Mutating an antibody against the B5 domain of phenylalanine-tRNA ligase

The target, the B5 domain of the Chlamydia muridarum phenylalanine-tRNA ligase beta subunit: SDPLSLNIRPKTLKRLLDLSLSPSEIAEKLSPLGFQTIAEESSVRVEVPLYRHDIQEETDLVEEICRTTPFVQKTQKILP

The starting antibody Fv: VH: EVQLVQSGAEVKKPGASVKVSCKASGYTFTYDTMHWVRQAPGQGLEWIGGIYLSNGIAFYRRKFQGRVTMTADTSTSTVYMELSSLRSEDTAVYYCARFGVLDDPEDDYWGQGTLVTVSS VL: DVQVTQSPSSLSASVGDRVTITCRSSQSLETFLGIDRLSWYLHKPGKAPQLLIYEASSRRSGVPDRFSGSGSGTDFTLTISSLQPEDFATYYCQQKKKRPRTFGQGTKVEIK

Predicted starting complex, target first:
């Protein structure tokens, strides 16, 4: 029954969102969303609230940052 | 460079338990999930569950809930899967696997497999 | 649970044939980031499964270019453009979007 602990890395954000964020900047983006965070040298340890069953892996945290970062060039889906 | 080495084959009787080990080398035993997958003779691949290496929290396919336990020992970089109340249909090759991560999606690694035979 | 269903379950083919295997998912495998979390594996008896295609269409380094993946959302295809002797094996799709990380039932490709 321990809370899930995940890590999110600046390297992953750079690959998927083209964002260059330090661990402390990542922590600052996630903390207001209800995550407990500890910035480490090359990653952020994230404790997932028990009510967030939708957060199961690093990519889910990437999506949270993407959703809440208004200046991100995150999608260019081709219109039908 | 990355290797997952599993313990040797096991023969067990129905009702017994088996504990398979998977030792990782060549990467940091850290924030990824280790998965377990099995294949019974003549059957397809079946995902059993996984364990977060950073905190040892495991999650299991519903079918195995209550019979499987996964643990991790970070000091030895080893993950264990224990399956109890064995039945003949549990005869299978059991694999540990690390699926590709988001920044290296093609870096997919599997152990060599451990044959577990359940027979009277 | 997300179901993934392969078609056909088995097929017989000759060296040089074009082989097409489909995988259908009960739910879209596309993430918010626009990535389809679908992988293709090759599996031979006595060996560990081998990743061929990740993210629906990306070929793993070292995989021959006769293997290609296509599709999006719920419908995916693995194509082998010219079957080679080493390609006789069982092929699996696996969805990696949700837990449990389910595999298709497999497609056995046999010598005709």
């Amino acid at each position: 029954s321990d809370p899930l602990s995940l890590n999110i890395r600046p390297k992953t954000l750079k690959r998927l969102l083209d964002l260059s964020l330090s661990p402390s900047e990542i922590a600052e983006k996630l903390s207001p969303l209800g995550f407990q965070t500890i910035a480490e040298e090359s990653s952020v340890r994230v404790e997932v609230p028990l009510y967030r069953h939708d957060i199961q892996e690093e990519t889910d945290l990437v999506e949270e940052i993407c959703r809440t970062t208004p200046f991100v060039q995150k999608t260019q889906k081709i219109l039908p | 460079e990355v290797q997952l080495v599993q313990s040797g084959a096991e023969v067990k009787k129905p009702g017994a338990s088996v504990k398979v080990s998977c030792k990782a080398s060549g990467y940091t035993f850290t924030y990824d999930t280790m998965h377990w997958v099995r294949q019974a003779p003549g059957q397809g691949l079946e995902w059993i569950g996984g364990i977060y290496l950073s905190n040892g929290i495991a999650f299991y396919r519903r079918k195995f809930q209550g019979r499987v336990t996964m643990t991790a020992d970070t000091s030895t970089s080893t993950v264990y899967m224990e399956l109890s109340s064995l039945r003949s249909e549990d005869t299978a090759v059991y694999y540990c696997a690390r699926f590709g991560v988001l920044d290296d999606p093609e870096d997919d690694y599997w152990g060599q497999g451990t044959l577990v035979t359940v027979s009277s | 649970d997300v179901q993934v269903t392969q078609s056909p379950s088995s097929l017989s083919a000759s060296v040089g044939d074009r082989v097409t295997i489909t995988c259908r998912s009960s739910q879209s495998l596309e993430t918010f980031l626009g990535i389809d979390r679908l992988s293709w594996y090759l599996h031979k008896p006595g060996k560990a499964p081998q990743l061929l295609i990740y993210e629906a269409s990306s070929r793993r380094s070292g995989v021959p270019d006769r293997f290609s993946g296509s599709g999006s959302g719920t419908d995916f295809t693995l194509t082998i453009s010219s079957l080679q002797p080493e390609d006789f094996a069982t092929y699996y799709c696996q969805q990696k979007k949700k837990r449990p990380r389910t595999f298709g039932q497999g497609t056995k490709v046999e010598i005709k």

The site includes a strand around Ser5, a basic patch (Arg9, Lys11, Arg15), and a partly acidic, mostly helical stretch from Gln56 to Arg67. Target residues are unprefixed, while H: and L: mark the antibody's heavy and light chains, each numbered sequentially. All structures and binding effects here are computed, not measured. Each variant builds on the incumbent, the best design so far, and only winning mutations carry forward.

Q: What does H:Tyr31Phe/Ser54Phe do to affinity?

A: Lowers it, in the prediction. H:Tyr31 in CDR-H1 rests against Asn7, and H:Ser54 in CDR-H2 grazes the same strand. Both lose a hydroxyl and the latter gains a ring, possibly crowding the strand, but the variant cannot be placed reliably.

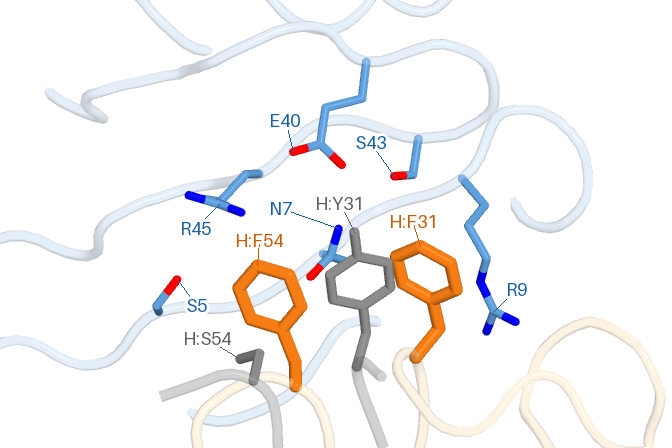
H:Tyr31Phe/Ser54Phe near Ser5, Asn7 and Arg45, with old side chains gray, new ones orange and target residues blue. The close-ups each come from a single predicted structure, whose polar contacts are dashed; the text follows the consensus of the predictions, so the two can differ.

Q: Does H:Asp103Trp/Pro105Phe hurt binding?

A: Yes, it is predicted to. In CDR-H3, H:Asp103 forms salt bridges with Arg9 and Lys11, while H:Pro105 leans on Arg15. The new pose is uncertain, but aromatics cannot replace that charge pairing.

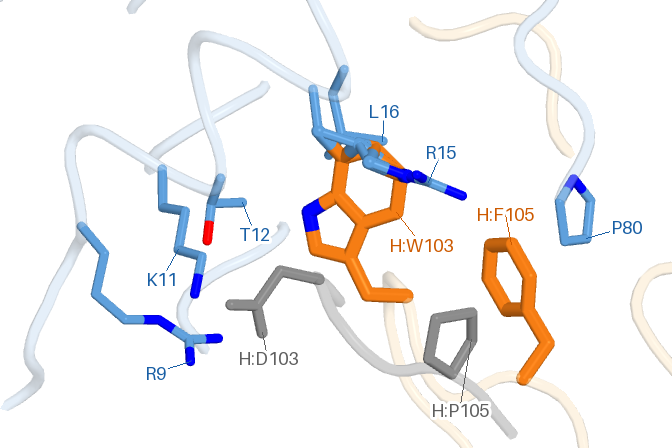
H:Asp103Trp/Pro105Phe beside Arg9, Lys11 and Arg15.

Q: With H:Tyr31Arg/Tyr52Gly/Leu102Pro, is binding tightened or loosened?

A: Loosened, by the look of the model. H:Tyr31 meets Asn7, H:Tyr52 hydrogen-bonds to the Gln56 backbone, and the H:Leu102 backbone bonds to Arg15. Glycine deletes a ring and proline constrains CDR-H3, but without a dependable pose, blame stays unassigned.

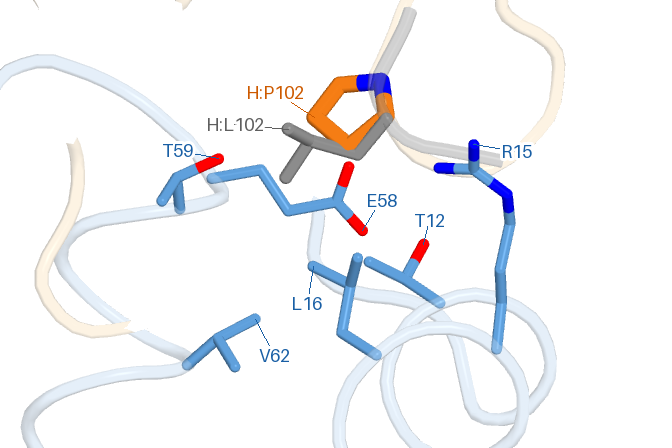
H:Leu102Pro among Thr12, Arg15, Leu16 and Thr59.

Q: Would H:Leu102Ile/Pro105Ala tighten or loosen the grip?

A: Tighten it, the model says, making this the incumbent. H:Leu102 lies against Thr12, Leu16, Glu58 and Thr59, whereas isoleucine meets Lys11 and Arg15. Alanine gives up proline's Arg15 contact. Elsewhere, H:Asp107 gains a salt bridge to Arg9 and L:Tyr54 a hydrogen bond to Arg15, suggesting a better fit around the basic patch.

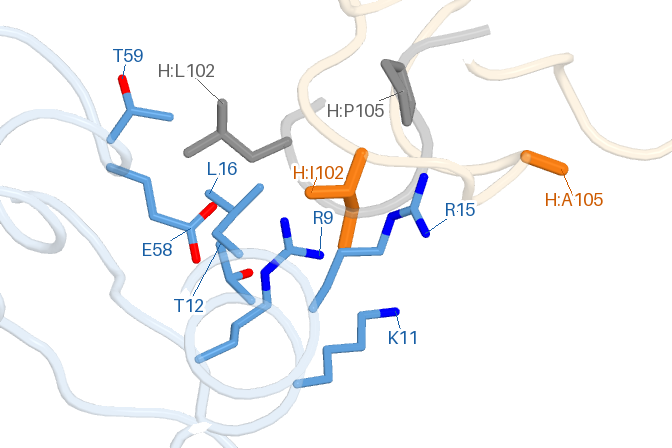
H:Leu102Ile/Pro105Ala with Arg9, Lys11 and Arg15.

Q: Should H:Tyr52Met/Ile57Arg with L:Lys96Thr be considered a gain-of-binding variant?

A: No, predicted binding falls sharply. H:Ile57 and L:Lys96 only brush Asp2 and Glu57 respectively, but H:Tyr52 sits against Leu4 and bonds to the Gln56 backbone. Losing its ring and hydroxyl is a plausible cause, though no trustworthy pose emerges.

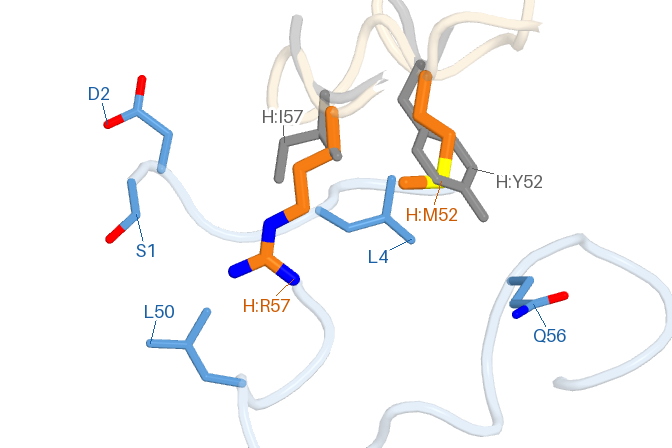
H:Tyr52Met/Ile57Arg laid onto the earlier pose, near Asp2, Leu4 and Gln56.

Q: What does L:Leu33Thr/Arg37Tyr do to affinity?

A: Computed affinity drops. In CDR-L1, L:Leu33 nestles against Val62, Glu63 and Cys66; the smaller, polar threonine touches Leu17 instead. Tyrosine trades the salt bridge between L:Arg37 and Glu57 for contact with Thr59. L:Arg99 picks up Glu57, apparently without making up the loss.

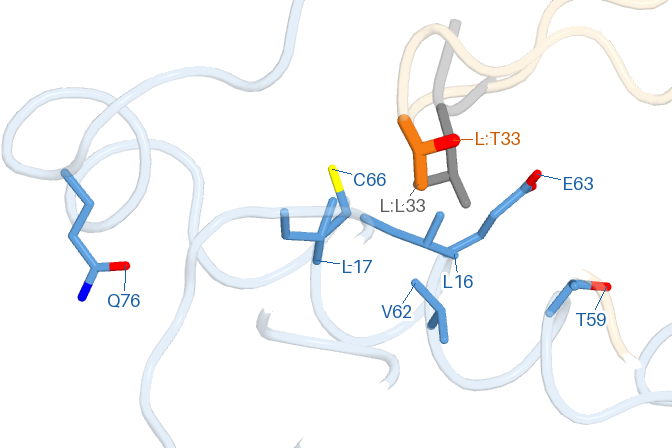
L:Leu33Thr with Leu17, Val62, Glu63 and Cys66.

Q: Does H:Tyr31Asn/Asp103Tyr hurt binding?

A: Yes, modelled binding suffers. Asparagine swaps packing against Asn7 for hydrogen bonds to its backbone and to Glu58. H:Tyr103 bonds to Arg9 and leans on Arg15, which aspartate only skims. However, the pose shifts and salt bridges from H:Asp104 to Lys11 and H:Asp107 to Arg9 disappear, probably outweighing those gains.

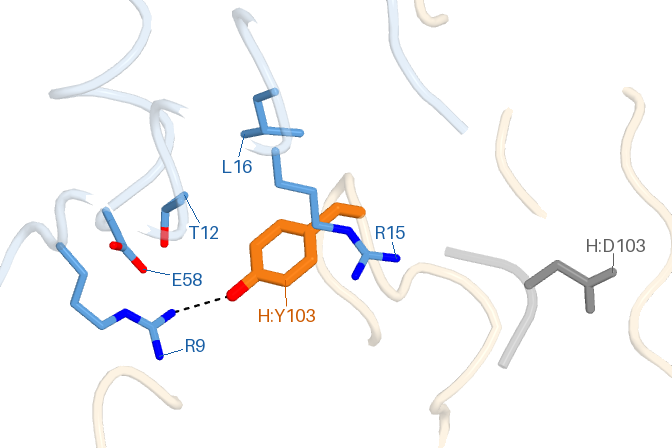
H:Asp103Tyr near Arg9 and Arg15, with the old binder laid onto the new pose.

Q: With H:Ser54Asn and L:Phe32Val/Arg99Lys, is binding tightened or loosened?

A: Loosened, as modelled. In the incumbent, H:Ser54 bonds to the Ser5 backbone, L:Phe32 covers Glu63, Cys66 and Arg67, and L:Arg99 in CDR-L3 lies along Gln56. Valine may be too small to cover that helix, although the variant's placement is unresolved.

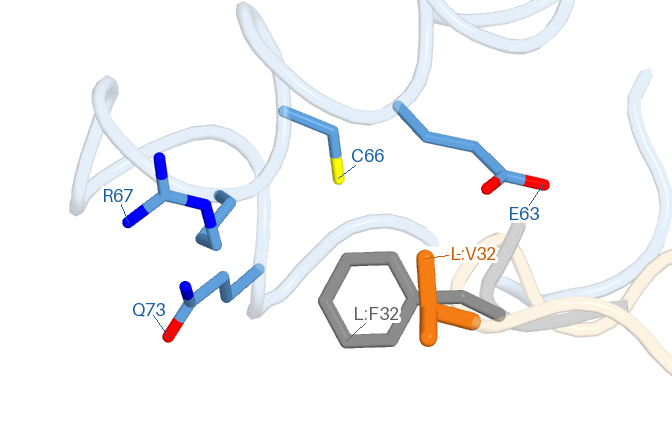
L:Phe32Val beside Glu63, Cys66 and Arg67.

Q: Would H:Ser54Asn/Ile102Tyr with L:Leu33Pro tighten or loosen the grip?

A: It is expected to loosen it. These mutations disturb residues touching the strand, the basic patch and the Val62 helix, respectively. Added bulk or proline's rigidity could matter, but there is no reliable structure to say.

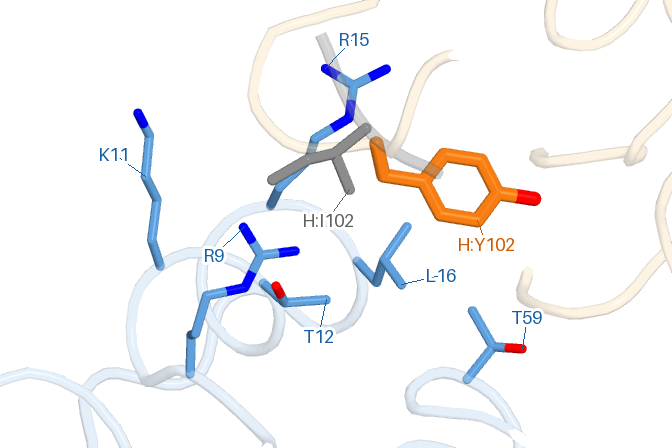
H:Ile102Tyr near Lys11, Thr12 and Arg15.

Q: Should L:Ser58Asn/Arg60Ala/Pro100Ile be considered a gain-of-binding variant?

A: Yes, it gains predicted binding and becomes the incumbent. In CDR-L2, L:Ser58's hydrogen bond to Arg15 goes, and none of the new residues holds a lasting target contact. Yet L:Lys98 gains a salt bridge to Asp60, and the L:Arg99 backbone bonds to Gln56. Removing the neighbouring proline may let CDR-L3 adjust, though that mutation is not tested alone.

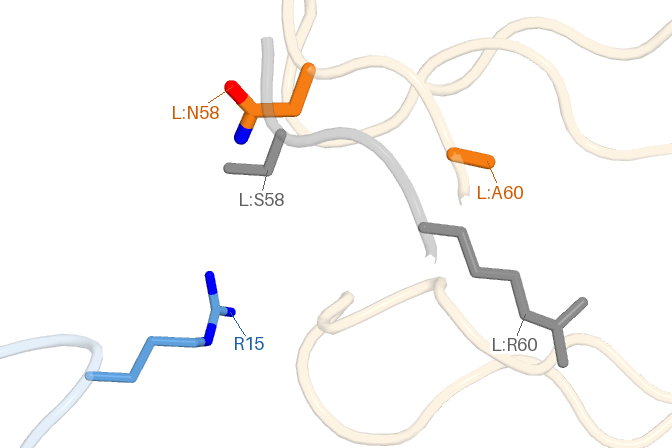
L:Ser58Asn/Arg60Ala with Arg15.

Q: What does H:Ile102Leu/Ala105Pro with L:Ile100Pro do to affinity?

A: Restoring these starting residues lowers predicted affinity. H:Ile102, now against Thr12, Glu58 and Thr59, gives way to a leucine that only skims the surface, while H:Pro105 regains Arg15. The new CDR-L3 bonds to Asp60 and Gln56 vanish, consistent with L:Pro100 restraining that loop.

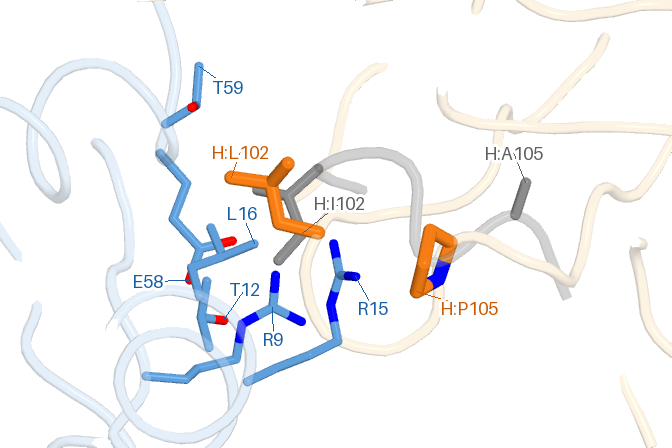
H:Ile102Leu/Ala105Pro near Thr12, Arg15, Glu58 and Thr59.

Q: Does H:Asn55Ile with L:Phe32Trp/Arg99Tyr hurt binding?

A: Yes, badly, according to the prediction. Isoleucine cannot reproduce H:Asn55's hydrogen bond to the Pro3 backbone. Tryptophan may overfill L:Phe32's place on the helix, and tyrosine may fit Gln56 less well than flexible arginine. Lacking a credible pose, these remain guesses.

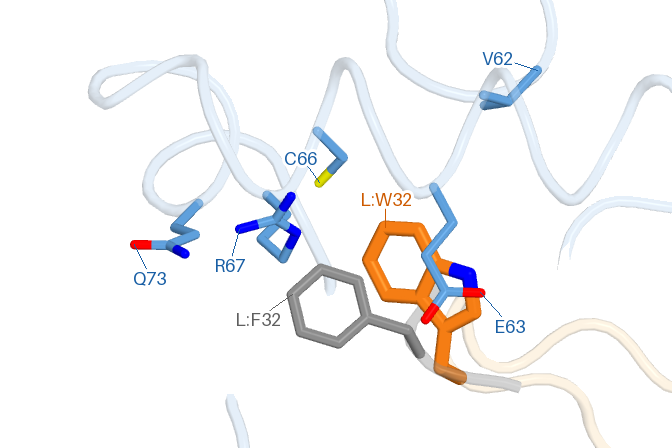
L:Phe32Trp beside Glu63, Cys66 and Arg67.

Q: With H:Ile102Asn/Glu106Asp, is binding tightened or loosened?

A: Tightened, by the look of the model, so this becomes the incumbent. Asparagine abandons isoleucine's packing and merely grazes Arg15, and neither acid at H:106 keeps hold of the target. The H:Val101 backbone gains a bond to Arg15, and H:Asn55 settles against Pro3. The benefit seems indirect, since the mutated residues' own contacts do not explain it.

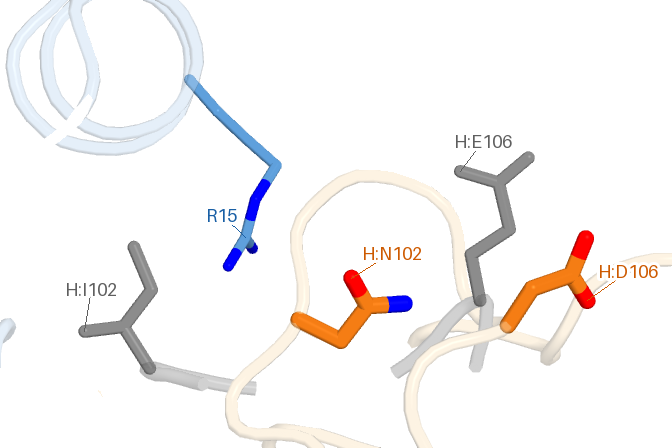
H:Ile102Asn/Glu106Asp near Arg15, with the old binder laid onto the new pose.

Q: Would H:Asp104Tyr with L:Glu55Phe tighten or loosen the grip?

A: Loosen it greatly, the calculation suggests. H:Asp104 pairs with Lys11, and L:Glu55 with Arg15. Tyrosine instead rests on Arg15, and phenylalanine on Leu16 and Ile78. The CDR-L3 bonds to Asp60 and Gln56 also go. Rings seem poor substitutes for acids at this basic patch.

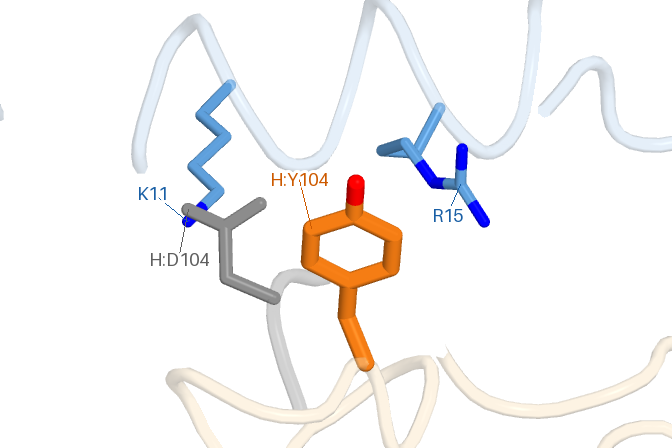
H:Asp104Tyr with Lys11 and Arg15.

Q: Should L:Thr31Leu/Lys98Arg be considered a gain-of-binding variant?

A: No, it loses predicted binding. Arginine preserves the Asp60 salt bridge, and leucine reaches Thr59 where threonine just brushes Glu63. But L:Phe32 exchanges Arg67 for Val62, and L:Leu33 loses Leu16 and Val62, so the added bulk may unsettle CDR-L1.

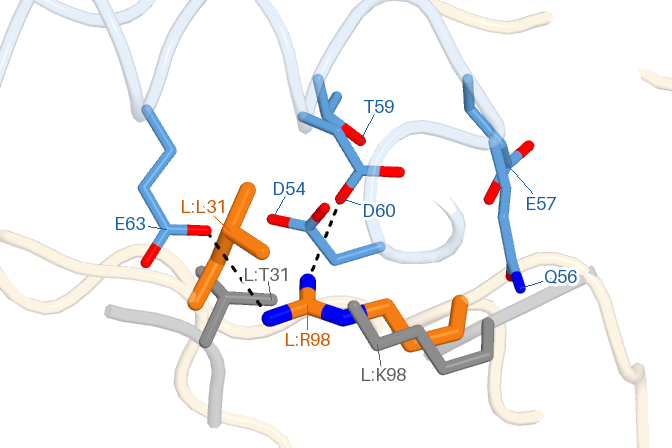
L:Thr31Leu/Lys98Arg near Thr59, Asp60 and Glu63.

The best design carries H:Leu102Asn/Pro105Ala/Glu106Asp and L:Ser58Asn/Arg60Ala/Pro100Ile. It is predicted to bind far better than the start, with moderate confidence in its interface.

Its sequence: VH: EVQLVQSGAEVKKPGASVKVSCKASGYTFTYDTMHWVRQAPGQGLEWIGGIYLSNGIAFYRRKFQGRVTMTADTSTSTVYMELSSLRSEDTAVYYCARFGVNDDADDDYWGQGTLVTVSS VL: DVQVTQSPSSLSASVGDRVTITCRSSQSLETFLGIDRLSWYLHKPGKAPQLLIYEASNRASGVPDRFSGSGSGTDFTLTISSLQPEDFATYYCQQKKKRIRTFGQGTKVEIK

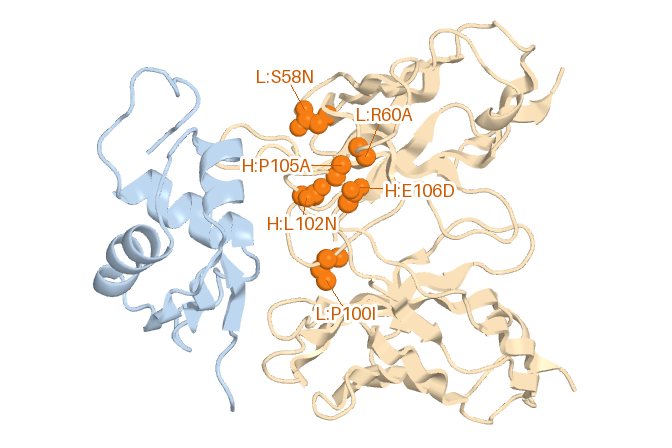
The final complex, with the target pale blue, the binder pale orange and side chains that differ from the start as orange spheres.

For this target, the predictions favor matched charges. Acids at H:Asp107, H:Asp104 and L:Glu55 face Arg9, Lys11 and Arg15, while L:Arg37 and L:Arg101 meet Glu57, and L:Lys98 meets Asp60. Hydrophobic L:Phe32 and L:Leu33 cover the helix around Cys66. The rings of H:Tyr31 and H:Tyr52, with small, polar H:Ser54 and H:Asn55, line the target's N-terminal segment, and L:Arg99 holds Gln56.

Because mutations come in groups, individual credit is uncertain. Still, the predictions disfavor replacing salt-bridging residues with aromatics, stripping H:Tyr52 of its ring, or resizing the CDR-L1 hydrophobes. They favor changes beside the main contacts in CDR-H3 and CDR-L3, including proline replacements, that appear to help neighbouring residues reach the target.